Researcher: The target is the gamma-glutamylcyclotransferase AIG2-like domain-containing protein from Candidatus Naiadarchaeales.

Target sequence: MPKETVYYFSYGTDRTISVLERRIMGPLGKSSLKASICAPFLFWKALGFKTLIPYGILPQGEKIKVNGVLYELTQSQFGRIVADHDKRYPNRWETRAFKVTIEEKHELGENEVTAQAFVLKNDAAVGVTTRELGQSGFVTTRPAL

Starting minibinder sequence: SQKEKAEKDAAEEIDFAYKQKKVSLDNLYLAYENYFHNPDSPKVQKKLKEFLEKVYKKRKKSFKNKDFREAFKGLTKLLLKKTGDKELEKLLNV

Modeller: All structures and binding effects discussed here are computed predictions rather than measurements.

Researcher: The first design changes the binder's Glu33 to Arg in helix 2 and Leu75 to Met in helix 5. Glu33 grazes the target's Thr13 and Tyr89, and Leu75 its Leu47. What happens?

Modeller: Predicted binding is essentially unchanged, so the starting design remains the baseline. Arg33 lies against the target's Tyr55, while Met75 stays as peripheral as the leucine. The new contact brings no apparent net gain.

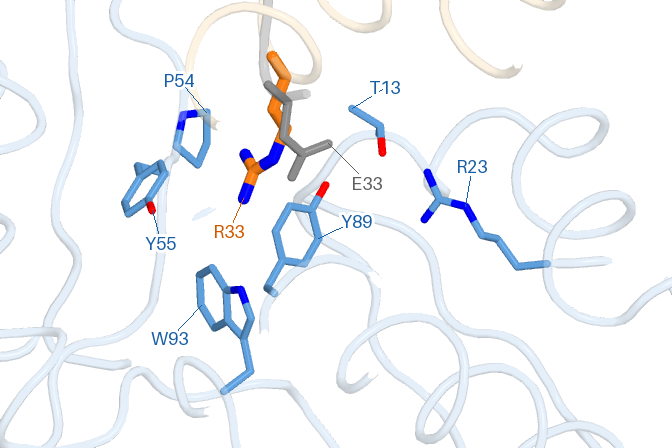
Glu33 to Arg near the target's Thr13, Tyr55 and Tyr89, with the old side chain gray, the new one orange and target residues blue. Dashes in these pictures mark polar contacts in a single prediction; a bond that most other predictions lack is treated as absent in the text.

Researcher: What about Glu13 to Gln, Ala71 to Asp and Leu75 to Ala? Glu13, in helix 1, forms a salt bridge with the target's Arg22 and contacts its Arg88. Ala71, in helix 5, rests against the target's Phe49.

Modeller: These are predicted to impair binding severely, and the binder has no reliable placement. Removing a charge beside arginines or adding one against an aromatic ring could each be costly, but the effects cannot be separated.

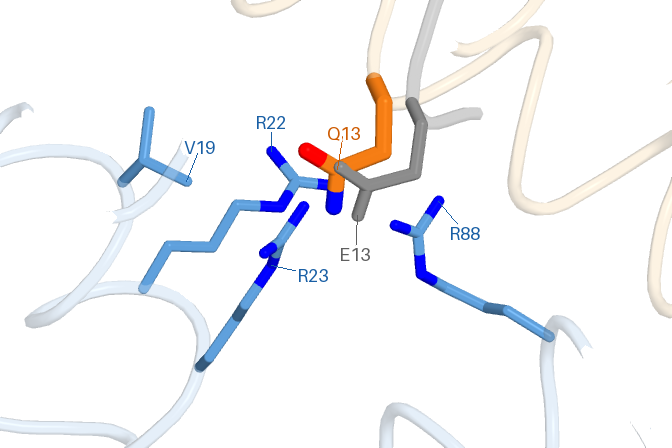
Glu13 to Gln, with the target's Val19, Arg22, Arg23 and Arg88.

Researcher: Suppose we try Glu13 to Phe, with Gln20 to Ser in the following loop, where the glutamine skims the target's Ser18.

Modeller: Binding is again predicted to be greatly impaired, and the position of the binder is uncertain. Both this design and the previous one remove Glu13, which suggests that its negative charge matters among the target's arginines.

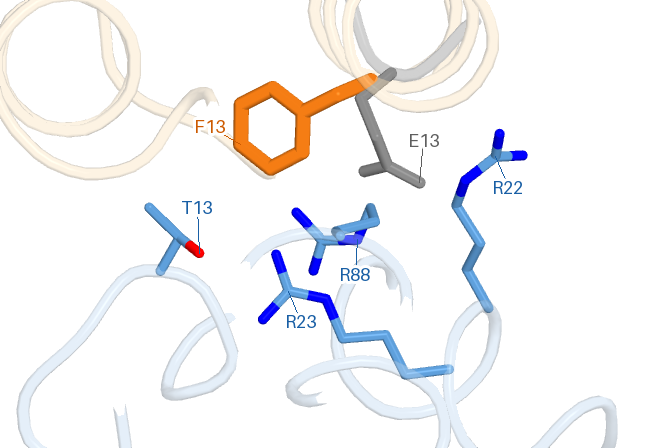
Glu13 to Phe, laid onto the earlier design's pose, beside the target's Arg22, Arg23 and Arg88.

Researcher: In helix 5, consider Glu70 to Leu, Ala71 to Phe and Leu75 to Phe. Glu70 has only faint contact with the target's Leu47 and Gly48, next to Ala71's partner, Phe49.

Modeller: Predicted binding hardly moves, and the baseline stays. Leu70 meets the target's Phe49, Phe71 reaches its Ala46, Thr51 and Ile53, and Phe75 finds no lasting partner. However, the binder's Leu25 and Tyr32 lose their contacts with the target's Phe49 and Leu47, so the added bulk may just trade one hydrophobic contact for another.

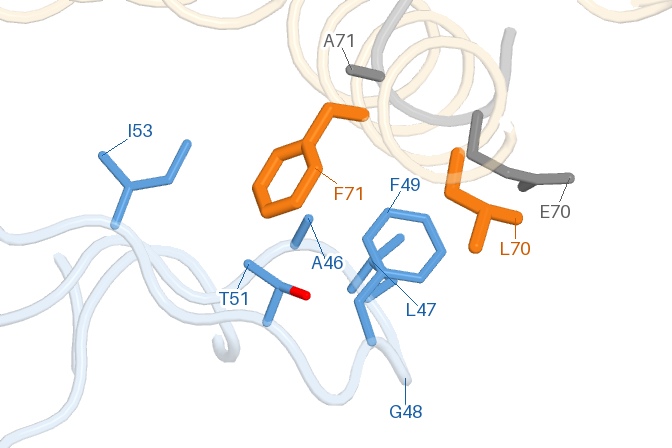
Ala71 to Phe and Glu70 to Leu, with the target's Ala46, Phe49, Thr51 and Ile53.

Researcher: How about Phe16 to Lys, Tyr29 to Glu and His37 to Asp? Phe16, in helix 1, covers the target's Val19 and Arg22. In helix 2, Tyr29 contacts the target's Gly12, Thr13, Trp44 and Ile53, hydrogen bonding to Trp44 and the Pro54 backbone. His37 hydrogen bonds to the target's Tyr55 and Arg92 and touches its Tyr89.

Modeller: The combination is predicted to impair binding heavily, leaving no trustworthy arrangement of the complex. Replacing these rings with charged groups probably sacrifices packing and makes burial costly, though no single substitution can be blamed.

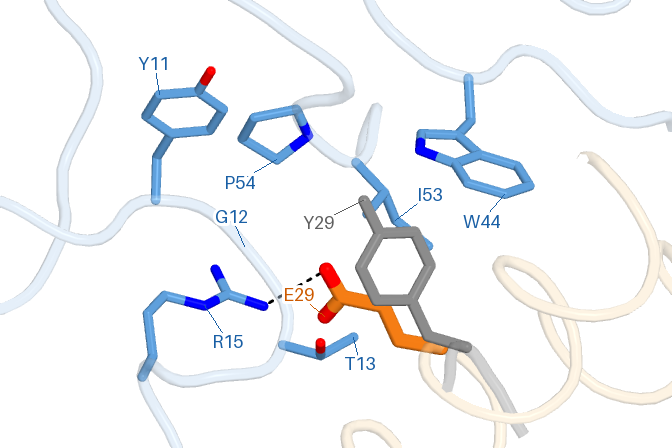
Tyr29 to Glu, with the target's Thr13, Trp44, Ile53 and Pro54.

Researcher: Take Gln20 to Phe with Tyr32 to Val. Gln20 is near the target's Ser18, and Tyr32, in helix 2, leans on its Trp44 and Leu47.

Modeller: The prediction is for much the same binding, so neither is kept. Phe20 only brushes the target's Thr16, Ser18 and Val19. Val32 retains the Trp44 contact without reaching Leu47, suggesting that a smaller hydrophobic group can serve here.

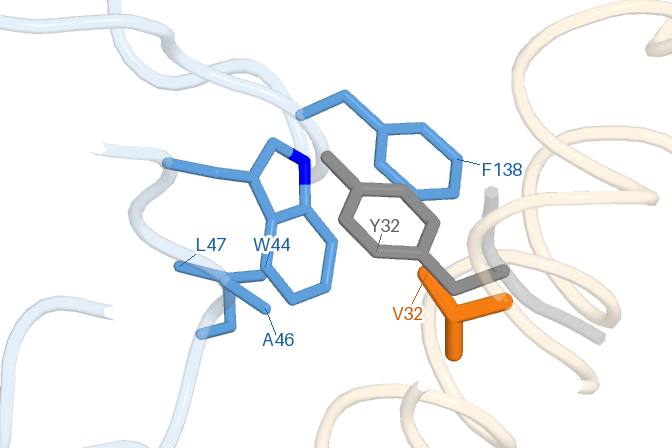
Tyr32 to Val, with the target's Trp44, Ala46, Leu47 and Phe138.

Researcher: And Asp9 to Ile with Asp67 to Glu? Asp9, in helix 1, contacts the target's Lys87 and Arg88, forming a salt bridge with the lysine. Asp67, in helix 5, just reaches the target's Phe49.

Modeller: This pair is predicted to improve binding and becomes the baseline. Ile9 lies along the target's Lys87, Glu67 hydrogen bonds to its Thr51, and the binder's Glu13 gains a salt bridge with its Arg88. Lysine has a long hydrocarbon stem, and covering it may be worth more than an exposed ion pair, although either substitution could supply the gain.

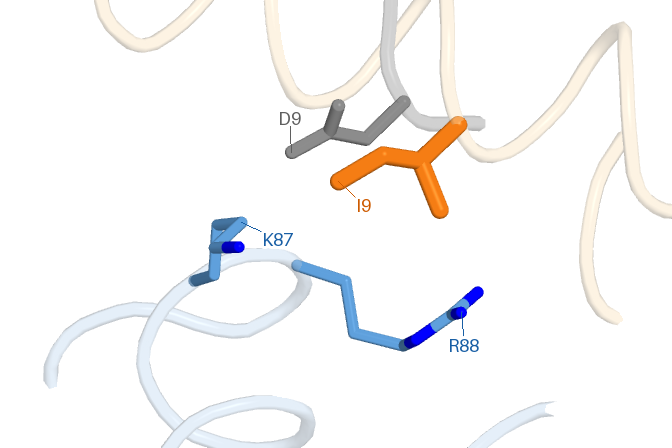
Asp9 to Ile beside the target's Lys87 and Arg88.

Researcher: In helix 1, Ala6 touches the target's Arg88 and Glu12 grazes its Arg22. What do Ala6 to Asn and Glu12 to Phe do?

Modeller: They are predicted to impair binding. Asn6 adds a hydrogen bond to the target's Arg88 backbone and Phe12 settles against its Arg22, while the binder's Tyr32 loses the target's Leu47. The new contacts do not explain the decline; losing a negative charge near Arg22 may contribute.

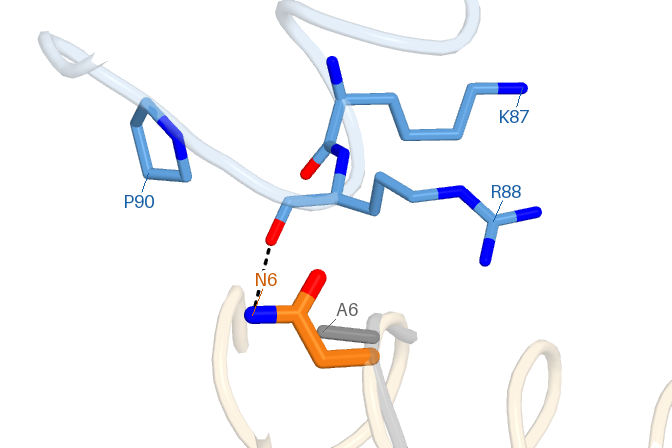
Ala6 to Asn, with the target's Lys87, Arg88 and Pro90.

Researcher: Now try Ala6 to Leu, Ser24 to Asn and Tyr29 to Val. In this baseline, Ala6 meets the target's Arg88 and Tyr29 its Ile53. Ser24, in a loop, has no regular partner.

Modeller: Binding is predicted to improve, and all three enter the baseline. Leu6 reaches the target's Pro90, Val29 nestles among its Trp44, Phe49 and Ile53, and Asn24 stays clear. The binder's Tyr32 also gains the target's Phe138, though the Glu13 bridge to Arg88 goes. Better hydrophobic fit at 6 or 29 is a plausible cause.

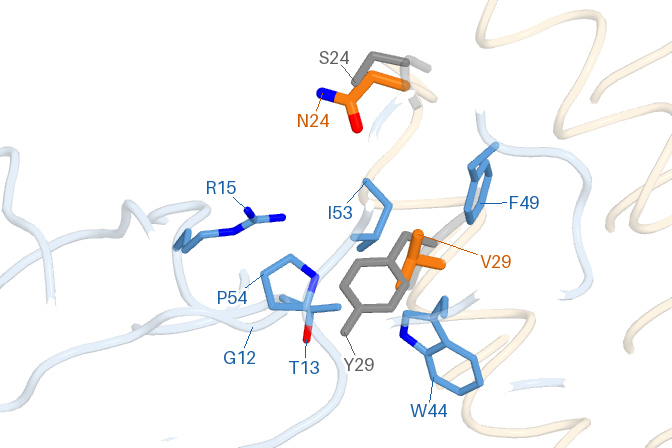
Tyr29 to Val and Ser24 to Asn, with the target's Trp44, Phe49 and Ile53.

Researcher: What of Asp26 to Gln and Glu70 to Asn? Asp26, in helix 2, forms a salt bridge with the target's Arg15 and a hydrogen bond with its Thr16. Glu70 skims the target's Leu47, Gly48 and Lys50.

Modeller: Little changes in predicted binding, and the baseline holds. Gln26 keeps only light contact with the target's Thr13, Arg15 and Thr16, and Asn70 remains marginal. The Arg15 salt bridge therefore looks dispensable.

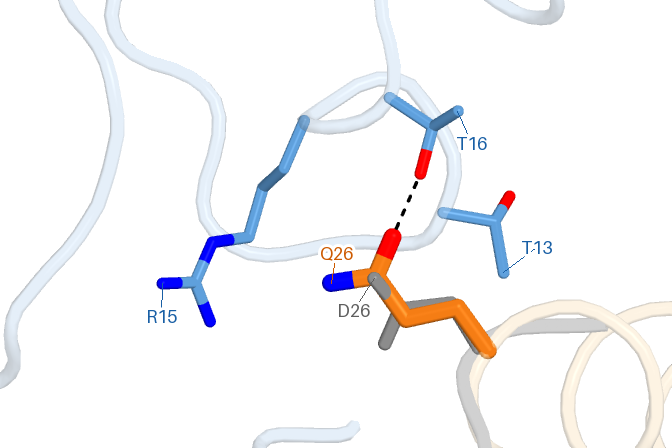
Asp26 to Gln, with the target's Thr13, Arg15 and Thr16.

Researcher: Consider Glu13 to Gln with Glu33 to Lys. Glu13 now bridges to the target's Arg22 and Arg23 and touches its Arg88, while Glu33 lies against its Trp44.

Modeller: That is predicted to impair binding sharply. Gln13 keeps the Arg88 contact but loses the salt bridges, and Lys33 still meets Trp44. Since an earlier design tolerated a positive charge at 33, neutralizing Glu13 is the likelier cause.

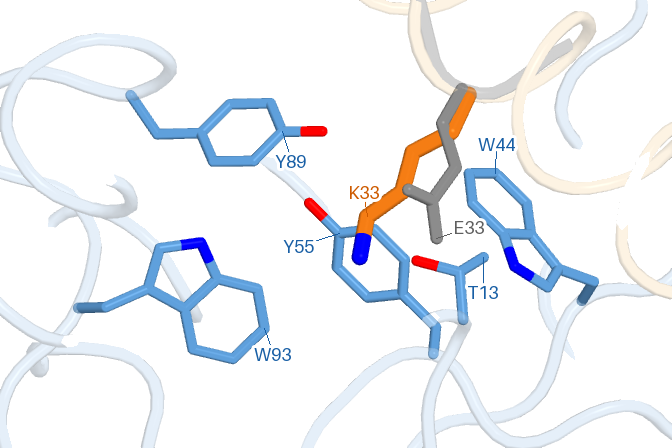
Glu33 to Lys, with the target's Trp44, Tyr55 and Tyr89.

Researcher: Another design has Leu6 to Glu, Phe36 to Glu and Glu67 to Asp. Leu6 rests on the target's Pro90, and Phe36, in helix 2, on its Trp44, Glu132 and Phe138. Glu67 hydrogen bonds to the target's Thr51.

Modeller: Impaired binding is the prediction. Glu6 and Glu36 retain only glancing contact with Pro90 and Phe138, and Asp67 loses the hydrogen bonding. The binder's Tyr32 and Leu78 also leave the target's Phe138. Carboxylates probably suit these nonpolar surfaces poorly.

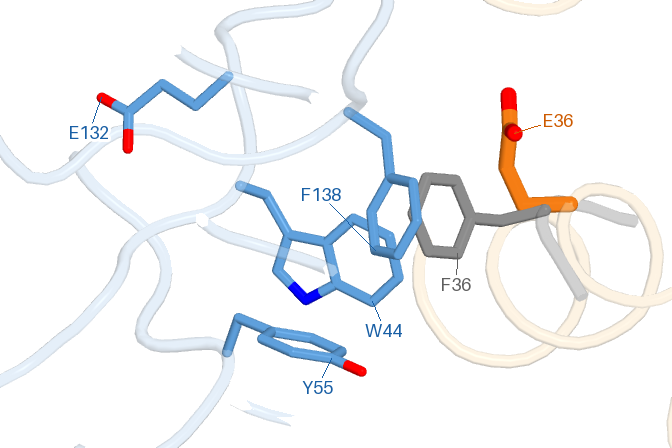
Phe36 to Glu, with the target's Trp44, Glu132 and Phe138.

Researcher: How do Leu6 to Ile and Phe16 to Pro fare, given that Leu6 sits on the target's Pro90 and Phe16 on its Val19 and Arg22?

Modeller: They are predicted to impair binding greatly. Ile6 leaves Pro90 and only skirts the target's Lys87 and Arg88, while Pro16 hardly reaches Arg22. Proline removes the aromatic surface and lacks the backbone NH that a helix relies on, making it the stronger suspect.

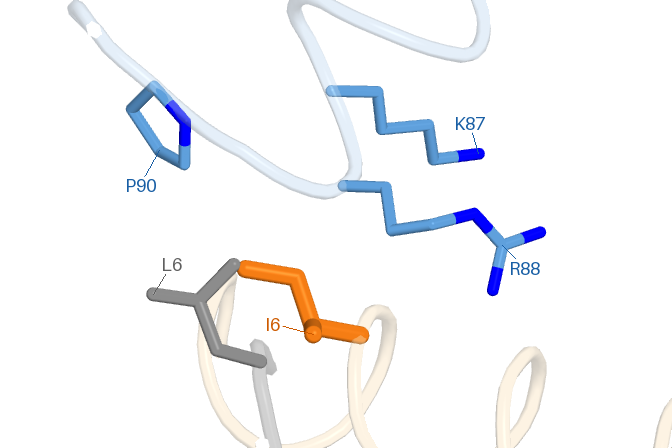
Leu6 to Ile, with the target's Lys87, Arg88 and Pro90.

Researcher: What about Glu12 to Met and Leu30 to Val? Glu12 brushes the target's Arg22, and Leu30, in helix 2, contacts its Thr13.

Modeller: A large impairment of binding is predicted. Both new residues keep the same partners, so their contacts do not account for it. Elsewhere, the binder's Val29 and Tyr32 lose the target's Trp44 and Phe138. Valine, shorter and less at home in a helix, might unsettle helix 2, or the charge of Glu12 might matter.

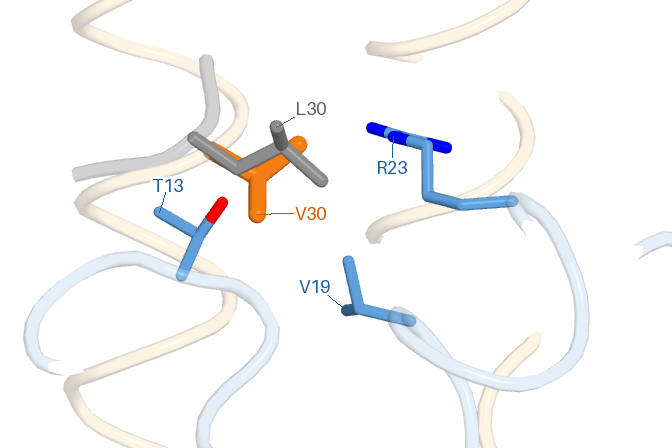
Leu30 to Val, with the target's Thr13, Val19 and Arg23.

Researcher: Suppose we combine Leu6 to Glu and Phe16 to Lys, again at the target's Pro90 and at its Val19 and Arg22, respectively.

Modeller: Binding is predicted to be strongly impaired. Glu6 still touches Pro90. Lys16 makes a backbone hydrogen bond with Arg22, but loses Val19 and brings a positive charge close to that arginine. Repulsion and lost packing probably both contribute.

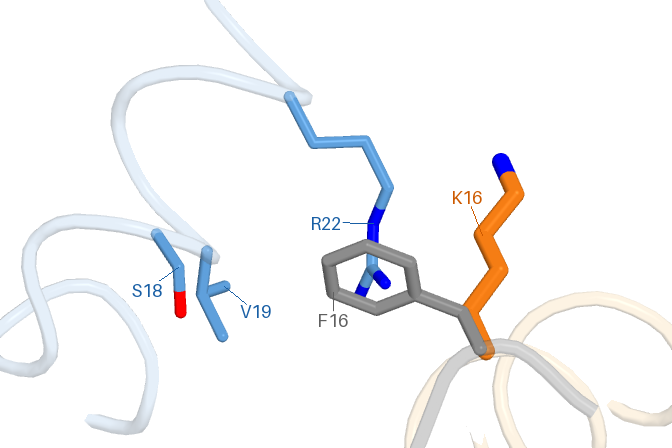
Phe16 to Lys, with the target's Ser18, Val19 and Arg22.

Researcher: Then take Leu6 to Phe, Leu25 to Ile and Asp26 to Glu. Leu6 contacts the target's Pro90, Leu25 in helix 2 its Phe49 and Ile53, and Asp26 its Arg15 and Thr16.

Modeller: Although conservative, these are predicted to impair binding. Phe6 keeps Pro90, Ile25 keeps Phe49 but loses Ile53, and Glu26 keeps the Arg15 salt bridge without the Thr16 hydrogen bond. Since Gln26 also lost that bond without apparent cost, side-chain shape at 6 or 25 seems the likelier problem.

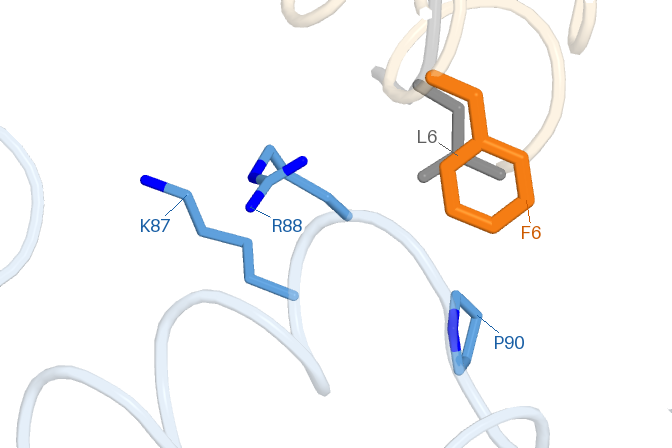
Leu6 to Phe, with the target's Lys87, Arg88 and Pro90.

Researcher: What if Ile9 to Asp and Val29 to Tyr restore the starting residues? Ile9 lies along the target's Lys87 and Arg88, and Val29 among its Trp44, Phe49 and Ile53.

Modeller: The reversal is predicted to impair binding. Asp9 regains the Lys87 salt bridge but gives up the packing, and Tyr29 touches Phe49 and Ile53 without Trp44. This suggests that at least one of Ile9 and Val29 contributed to the earlier gains.

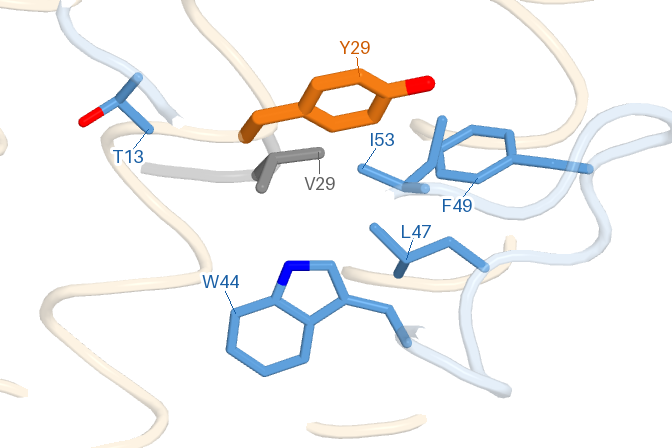
Val29 to Tyr, with the target's Trp44, Phe49 and Ile53.

Researcher: And Glu33 to Leu with Glu67 to Asp? Glu33 sits against the target's Trp44, while Glu67 hydrogen bonds to its Thr51.

Modeller: These are predicted to improve binding, giving a new baseline. Leu33 spans the target's Trp44 and Tyr55, whereas Asp67 merely grazes its Gly48 and Lys50. The binder's Tyr32 exchanges its Phe138 contact for a hydrogen bond to the target's Ser136, and Tyr35 gains the target's Leu133. Replacing a charge with leucine beside aromatic rings is the probable benefit, though it is not tested alone.

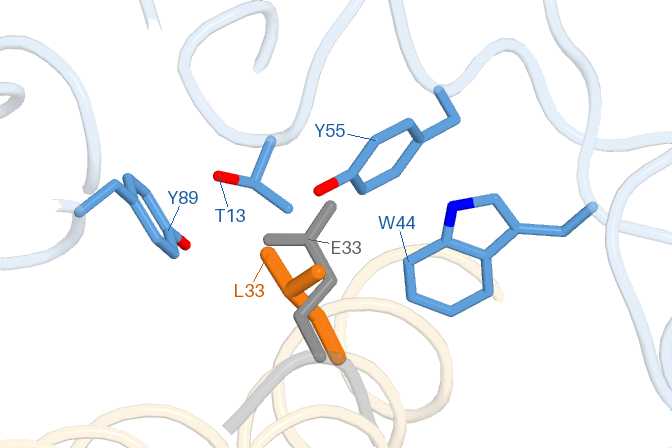
Glu33 to Leu, with the target's Thr13, Trp44, Tyr55 and Tyr89.

Researcher: Consider Phe16 to Lys with His37 to Glu. Phe16 now covers the target's Ser18, Val19 and Arg22. His37 hydrogen bonds to the target's Tyr55 and Arg92 and lies against its Tyr55 and Tyr89.

Modeller: The pair is predicted to impair binding substantially. Glu37 keeps a hydrogen bond to Tyr55 and forms a salt bridge with Arg92, but loses the ring contacts. Lys16 again puts like charge beside Arg22, which makes it a suspect without clearing Glu37.

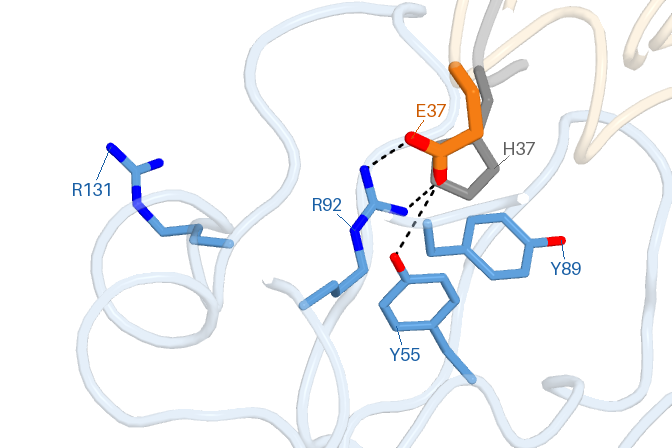
His37 to Glu, with the target's Tyr55, Tyr89 and Arg92.

Researcher: Which design comes out best overall?

Modeller: It is the baseline carrying Ala6 to Leu, Asp9 to Ile, Ser24 to Asn, Tyr29 to Val and Glu33 to Leu, with position 67 back at Asp. It is predicted to improve binding greatly over the start, and its interface is modelled with confidence.

Final sequence: SQKEKLEKIAAEEIDFAYKQKKVNLDNLVLAYLNYFHNPDSPKVQKKLKEFLEKVYKKRKKSFKNKDFREAFKGLTKLLLKKTGDKELEKLLNV

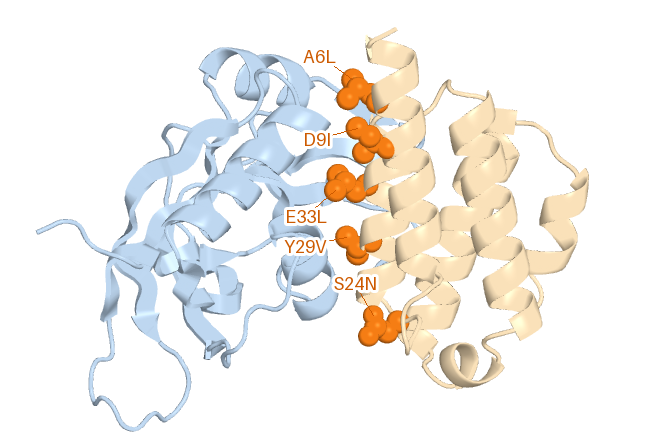
The whole final complex, with the target pale blue, the binder pale orange and side chains that differ from the start as orange spheres.

Researcher: What does this target want from a binder?

Modeller: In the binder's helix 1, the predictions favor Leu6 and Ile9 against the target's Lys87, Arg88 and Pro90, a negative Glu13 facing its Arg22 and Arg23, and an aromatic Phe16 over its Val19 and Arg22. In helix 2, they favor aliphatic residues: Leu25 and Val29 at the target's Phe49 and Ile53, Leu30 at its Thr13, and Leu33 at its Trp44 and Tyr55. The binder's Phe36 contacts the target's Leu133 and Phe138, and His37 offers both a ring and hydrogen bonds around its Tyr55, Tyr89 and Arg92. Binder positions 26, 32, 67 and 70 look more forgiving.

The predictions argue against removing the charge at 13, putting lysine or proline at 16, placing acidic residues at 6, 29, 36 or 37, and replacing Glu12 or shortening Leu30. Because substitutions come in groups, these preferences are inferences, best supported for Glu13 and Phe16.